# Nanobody changes against a clostridial Hpt domain

A phenylalanine is the landmark of this target surface: an aromatic ring set in a helix, with a lysine just before it and an arginine one turn further along. It belongs to an Hpt domain-containing protein from Clostridia, and the sequence shown may be one domain of that protein.

Target: MEKETMLSLERLGVDTESALARFMNNGALYEKFLRRFVQDQNYAALTEAVREGRVQDAFAAAHTLKGVSANLSLTRLTESVSEVVEALRAGDLEAARALMPAVEEAYREITAFLRELPA

The binder is a nanobody (VHH) of 126 residues.

Starting design: QVQLQESGGGLVMTGGSLRLSCAVSGRTSSLSNMAWFRQAPGKEREFVSGMILSDGFTYSADSVKDRFTISRDKTKNTVYLQMNSLKPEDTAVYYCAASTGGYNVKALQSKGYDYWGQGTQVTVSS

Predicted structure:
Amino acid sequence: MEKETMLSLERLGVDTESALARFMNNGALYEKFLRRFVQDQNYAALTEAVREGRVQDAFAAAHTLKGVSANLSLTRLTESVSEVVEALRAGDLEAARALMPAVEEAYREITAFLRELPA
Amino acid sequence: QVQLQESGGGLVMTGGSLRLSCAVSGRTSSLSNMAWFRQAPGKEREFVSGMILSDGFTYSADSVKDRFTISRDKTKNTVYLQMNSLKPEDTAVYYCAASTGGYNVKALQSKGYDYWGQGTQVTVSS
Repeated sequence: MEKETMLSLERLGVDTESALARFMNNGALYEKFLRRFVQDQNYAALTEAVREGRVQDAFAAAHTLKGVSANLSLTRLTESVSEVVEALRAGDLEAARALMPAVEEAYREITAFLRELPA
Repeated sequence: QVQLQESGGGLVMTGGSLRLSCAVSGRTSSLSNMAWFRQAPGKEREFVSGMILSDGFTYSADSVKDRFTISRDKTKNTVYLQMNSLKPEDTAVYYCAASTGGYNVKALQSKGYDYWGQGTQVTVSS
């Protein structure tokens, strides 16, 4: 992984040091998993379930998205989706719906960057 | 579901080579990651080498990355571990493991794998 890519991730709030430790200090492996995140379906599943009022489905999608984002050290997304997870755990769909704009912003920010990475 | 069976283990002298095989059967189309783990006596099971099946990307633990190579023969549904320049510290039971789904958040940990073979013993003598 190039130094400029690492710096850009850090400006987006990614804790690259903690992520690399989990990925055997292997920047190529970490980058491979970051690129796979763009194809993750849990954000789409979460937004659909929240829109349709399906609380249990929304919770499952949010909980999985939190786990994936935490493993990649996507701190802004992890923190924002964690709040949604807790609202859905409590069955509070309106609170979850109010928290979704922060999740969307964090998600669009990181996925836009990852989509533009050179192959 | 998915069945994994290792073979190819045995006794080998320091500096020797072995190739382990993992035969994969059952519902193989859902598999996303495969890996080799090993467990030496008195130690915890540890990651050795892994593969992302969709594009064949491979990765290995630092202790083996220059000596061990994971590969796959899609036509035989078989994954291999070529082990070269073997050392006494490579002595362990070697396990083949597989996971389903798209993204395996724990690809480097035994907890990230749903299916396991029974293991094959590799013993490296001085």

Every structure and binding outcome here comes from computation, and none from measurement. Residues are numbered sequentially along each chain, without an antibody numbering scheme. Each mutant is made from, and compared with, the best design so far, called the incumbent. At first this is the starting design, which the modelling cannot place on the target with confidence.

## Glutamate in place of Tyr59

After glutamate replaces the binder's Tyr59, in CDR2, the prediction is a loss in affinity relative to the incumbent. An aromatic ring gives way to a flexible, negatively charged side chain. Neither design has a trustworthy position on the target, so no contact can be blamed. Tyrosine stays.

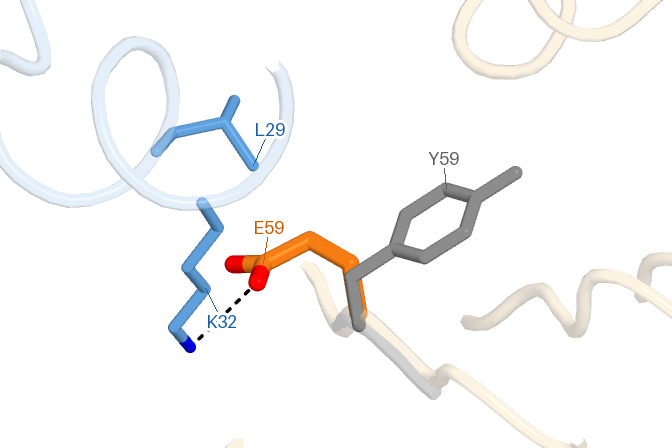
Glutamate in place of Tyr59 near target Leu29 and Lys32, with the old binder overlaid on the new pose, the old side chain gray, the new one orange and target residues blue. These views use one predicted model apiece and draw its polar contacts as dashes; the description keeps to bonds found in a majority of the models.

## Aspartate in place of Phe57 and methionine in place of Tyr59

For this double mutant, we'd expect weaker binding than the incumbent's. CDR2 loses two aromatic rings and gains a negative charge. The placement is still uncertain, and the two effects cannot be separated. Both changes are dropped.

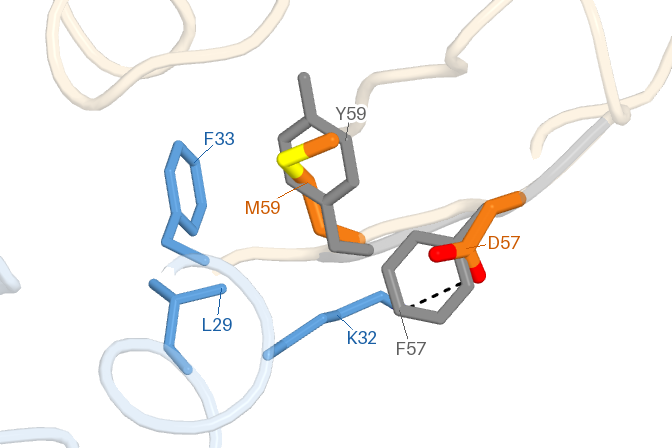
Aspartate in place of Phe57 and methionine in place of Tyr59 near target Leu29, Lys32 and Phe33, with the old binder overlaid on the new pose.

## Phenylalanine in place of Leu108

With phenylalanine in place of the binder's Leu108, in CDR3, modelled affinity is lower than the incumbent's. Both side chains are hydrophobic, but the ring is larger and more rigid. Without a dependable pose we cannot tell whether shape is the problem. Leucine stays.

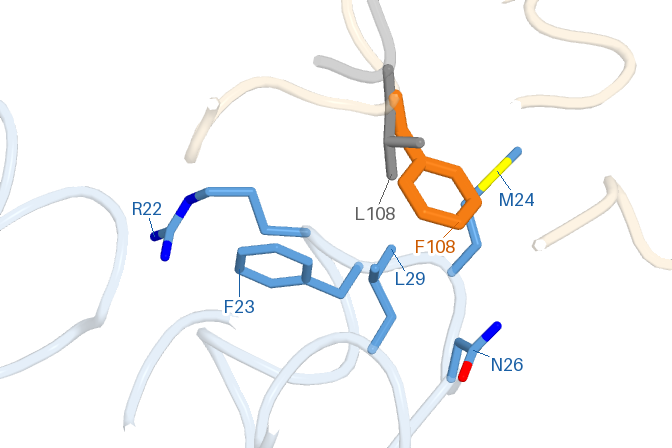
Phenylalanine in place of Leu108 near target Arg22, Phe23, Met24, Asn26 and Leu29.

## Leucine in place of Phe57

Against the incumbent, leucine in place of Phe57 is predicted to make a probably poorer binder. This CDR2 position remains hydrophobic but loses its flat aromatic face. There are no reliable contacts to explain the result, and the change is set aside.

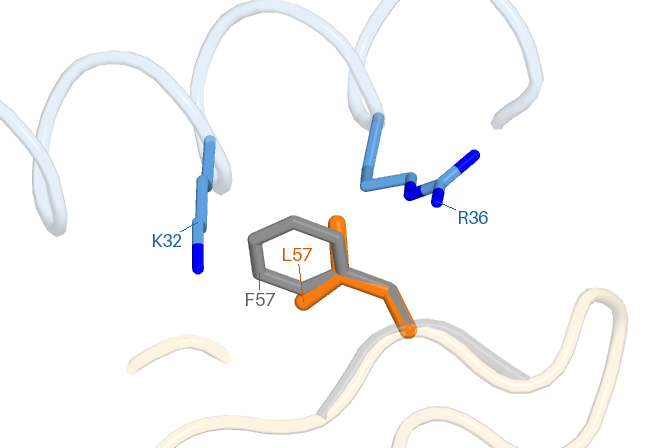
Leucine in place of Phe57 near target Lys32 and Arg36, with the old binder overlaid on the new pose.

## Glutamate in place of Asp55 and tyrosine in place of Phe57

These two CDR2 changes together seem to diminish predicted affinity, though with some doubt. Both are conservative: glutamate extends the acid by one carbon, and tyrosine adds a hydroxyl to the ring. The pose remains unsettled, and neither change can be judged alone. The incumbent stands.

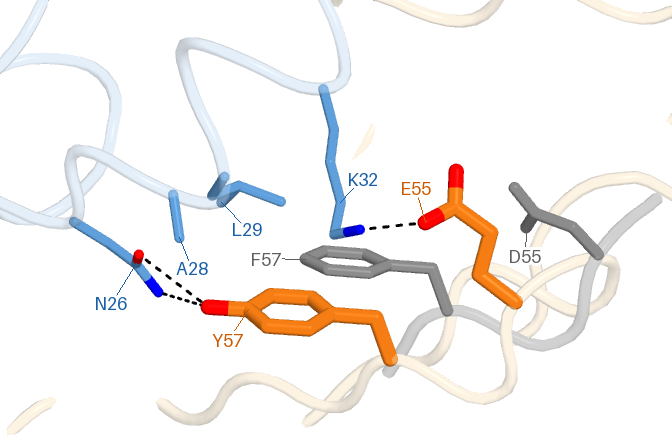
Glutamate in place of Asp55 and tyrosine in place of Phe57 near target Asn26, Ala28, Leu29 and Lys32.

## Leucine in place of Asp55

With leucine in place of the binder's Asp55, computed affinity falls below the incumbent's. The side chain keeps a similar branched shape but trades its charge for hydrocarbon. The model offers no secure interface to interpret, and aspartate stays.

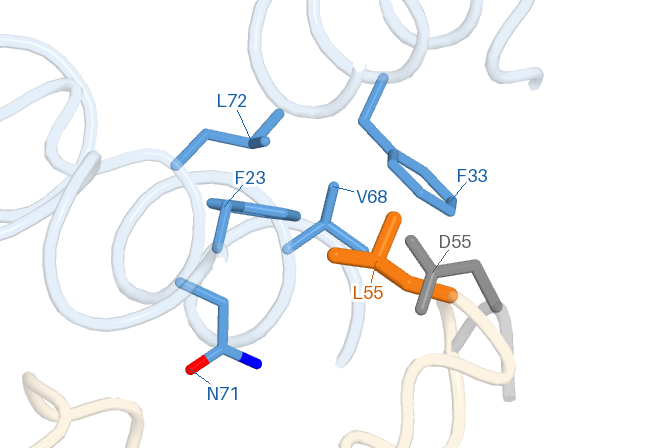
Leucine in place of Asp55, with the old binder overlaid on the new pose and target Phe23, Phe33, Val68, Asn71 and Leu72 drawn.

## Alanine in place of Gly102 and leucine in place of Tyr103

For this CDR3 pair, we'd expect binding roughly on par with the incumbent's. Alanine restricts the backbone more than glycine does, while leucine removes a ring and a hydroxyl. A tie between two uncertainly placed designs says little about either position, and the pair is not kept.

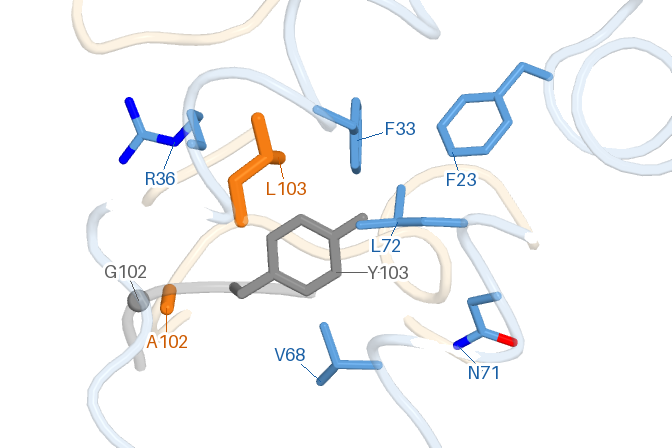
Alanine in place of Gly102 and leucine in place of Tyr103, with target Phe23, Phe33, Arg36, Val68, Asn71 and Leu72 drawn.

## Serine in place of Asp55

With serine in place of Asp55, predicted affinity is lower than the incumbent's. Serine is polar but uncharged. Since leucine also fares worse here, the negative charge may matter, although no credible pose supports that inference for this mutant. Aspartate remains.

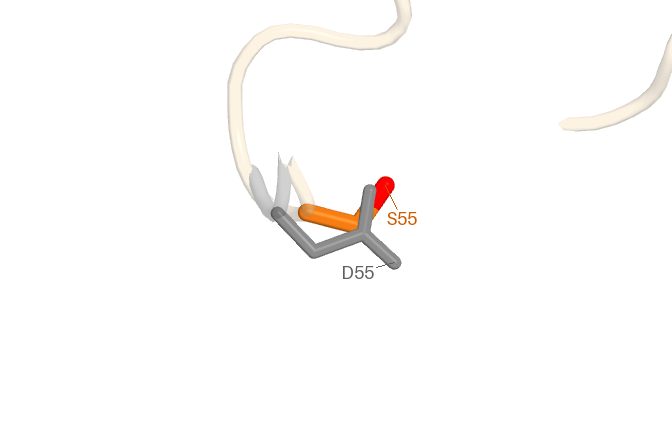
Serine in place of Asp55, with the old binder overlaid on the new pose and no target residue close enough to draw.

## Tryptophan in place of Tyr59

Tryptophan in place of Tyr59 is predicted to leave a poorer binder than the incumbent. The position stays aromatic, so a ring alone is apparently not enough; tyrosine's size or hydroxyl may count. The binder's placement is too doubtful to decide, and tyrosine stays.

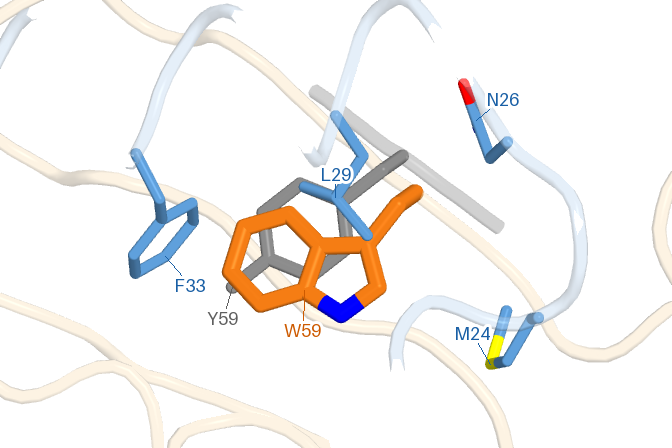
Tryptophan in place of Tyr59 near target Met24, Asn26, Leu29 and Phe33.

## Tyrosine in place of Phe57 and phenylalanine in place of Lys106

This pair of changes, in CDR2 and CDR3 respectively, enhances predicted affinity. The binder now has a confident position on the target. Its Tyr57 lies against target Leu29 and Lys32, while its Phe106 rests on target Gly67, Val68 and Asn71.

Glycine has no side chain, so it leaves room on a helix where a flat ring can settle, which plausibly suits phenylalanine better than a charged lysine. Still, neither change is tested alone, and the credit belongs to the pair. This mutant becomes the incumbent.

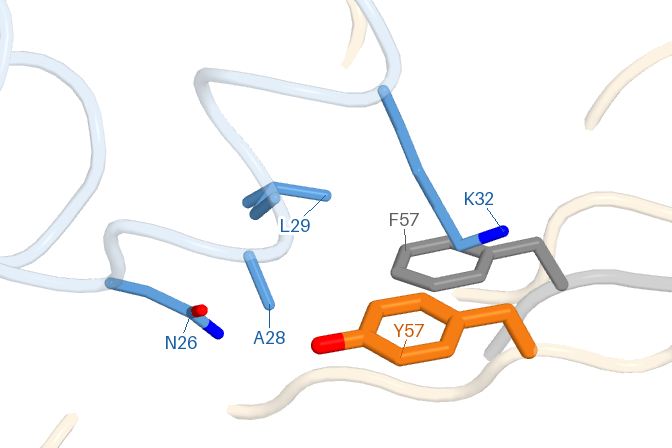
Tyrosine in place of Phe57 near target Asn26, Ala28, Leu29 and Lys32.

## Aspartate in place of Asn33

After aspartate replaces the binder's Asn33, in CDR1, the model shows a large gain in affinity over the incumbent. The asparagine only grazes the target's Phe33. Aspartate is almost the same size but negatively charged, and it forms a salt bridge with target Arg36, the likeliest source of the gain.

Other contacts shift too. Binder Tyr57 gains a hydrogen bond to target Asn26, and binder Asn104 gains a backbone hydrogen bond to Arg36. Binder Tyr103 leaves target Arg36, Phe37 and Val68 for Gln39. Asp33 is carried forward.

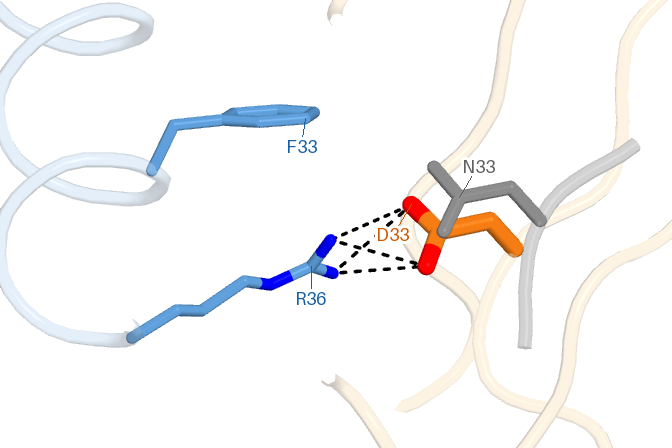
Aspartate in place of the binder's Asn33 near target Phe33 and Arg36.

## Tyrosine in place of Gly101

For tyrosine in place of Gly101, in CDR3, we'd expect weaker binding than the incumbent's. The glycine just brushes target Gln39, whereas the ring leans fully against it. Binder Tyr57 also picks up target Ala28, and binder Val105 picks up Arg36.

However, binder Ile52 loses target Phe33, Tyr103 loses Gln39, and Val105 loses Leu72. The bulky ring seems to unsettle the interface, giving up hydrophobic contacts that may be worth more than the new ones. Glycine stays.

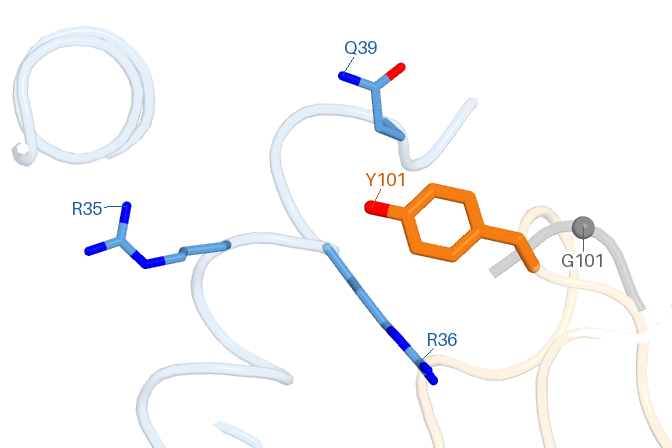
Tyrosine in place of Gly101 near target Arg35, Arg36 and Gln39.

## Proline in place of Ala107

With proline in place of Ala107, in CDR3, computed affinity is far higher than the incumbent's. Alanine contacts target Phe33; proline keeps that contact and reaches target Phe23 as well. Proline's ring often fits well against aromatic faces, and it restricts the backbone, which may hold the loop in its binding shape. Pro107 joins the incumbent.

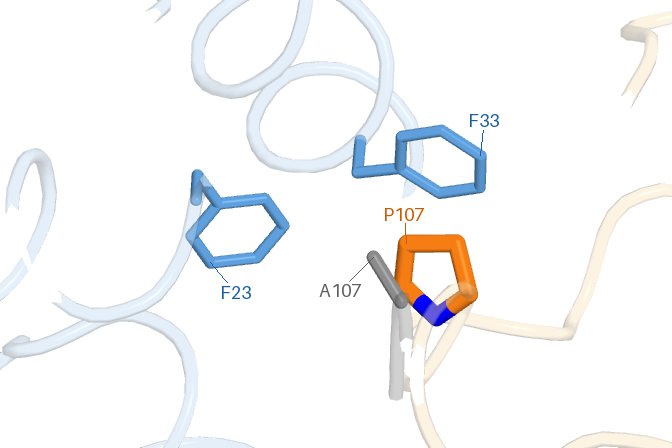
Proline in place of Ala107 near target Phe23 and Phe33.

## Leucine in place of Phe106

Leucine in place of the binder's Phe106 is predicted to leave a much poorer binder than the incumbent. The ring covers target Gly67, Val68 and Asn71, but leucine retains only Asn71. A new contact between binder Leu108 and target Phe23 does not compensate. Hydrophobicity alone appears insufficient, perhaps because a shorter, branched side chain cannot span this patch. Phenylalanine stays.

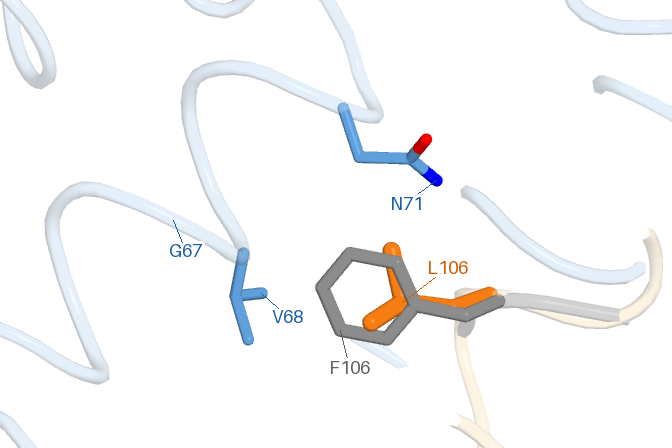
Leucine in place of Phe106 near target Gly67, Val68 and Asn71.

## Histidine in place of Phe106

Histidine in place of Phe106 sharply diminishes predicted affinity. Like leucine, it keeps target Asn71 and loses Gly67 and Val68. Binder Val105 also loses target Leu72, and binder Gln109 loses its hydrogen bond to Asn71, while Tyr103 gains contact with target Asp40. Histidine is flat but smaller and more polar, so the two substitutions together suggest that this patch needs a broad, nonpolar ring. The incumbent holds.

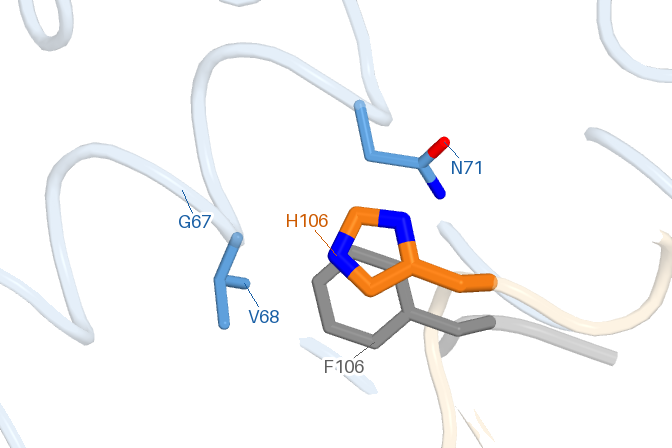
Histidine in place of Phe106 near target Gly67, Val68 and Asn71.

## The best design

The best design carries Asp33, Tyr57, Phe106 and Pro107. It is predicted to bind far better than the starting design, with a confidently modelled interface.

Final design: QVQLQESGGGLVMTGGSLRLSCAVSGRTSSLSDMAWFRQAPGKEREFVSGMILSDGYTYSADSVKDRFTISRDKTKNTVYLQMNSLKPEDTAVYYCAASTGGYNVFPLQSKGYDYWGQGTQVTVSS

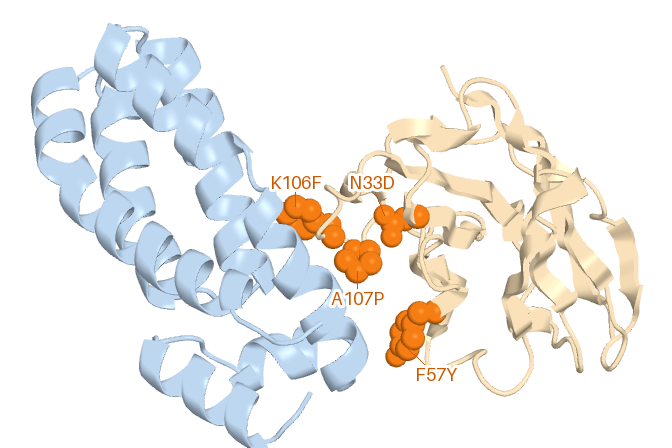
The whole final complex, with the target pale blue, the binder pale orange and the side chains that differ from the start as orange spheres.

## What this target wants from a binder

The predictions favor a hydrophobic stretch of CDR3 with polar support around it. Binder position 106 wants phenylalanine over target Gly67, Val68 and Asn71, and position 107 wants proline against Phe23 and Phe33. Beside them, binder Val105 meets target Val68 and Leu72, and Leu108 meets Met24. Target Asn71 takes a backbone hydrogen bond from Val105 and another hydrogen bond from Gln109.

The target's positive charges are matched by acids. Binder Asp33 pairs with target Arg36, which also makes a backbone hydrogen bond with binder Asn104, and binder Asp55 pairs with target Lys32. In CDR2, the model favors tyrosines: Tyr57 against target Leu29 and Lys32, with a hydrogen bond to Asn26, and Tyr59 against Met24, Leu29 and Phe33. Binder Ile52 adds contact with target Lys32 and Phe33.

The predictions argue most strongly against leucine or histidine at binder position 106, and also against a bulky tyrosine at 101. Replacing Asp55, Tyr59 or Leu108, or removing the ring at 57, looks unfavorable too, but that evidence comes from designs without a reliable pose and deserves less weight.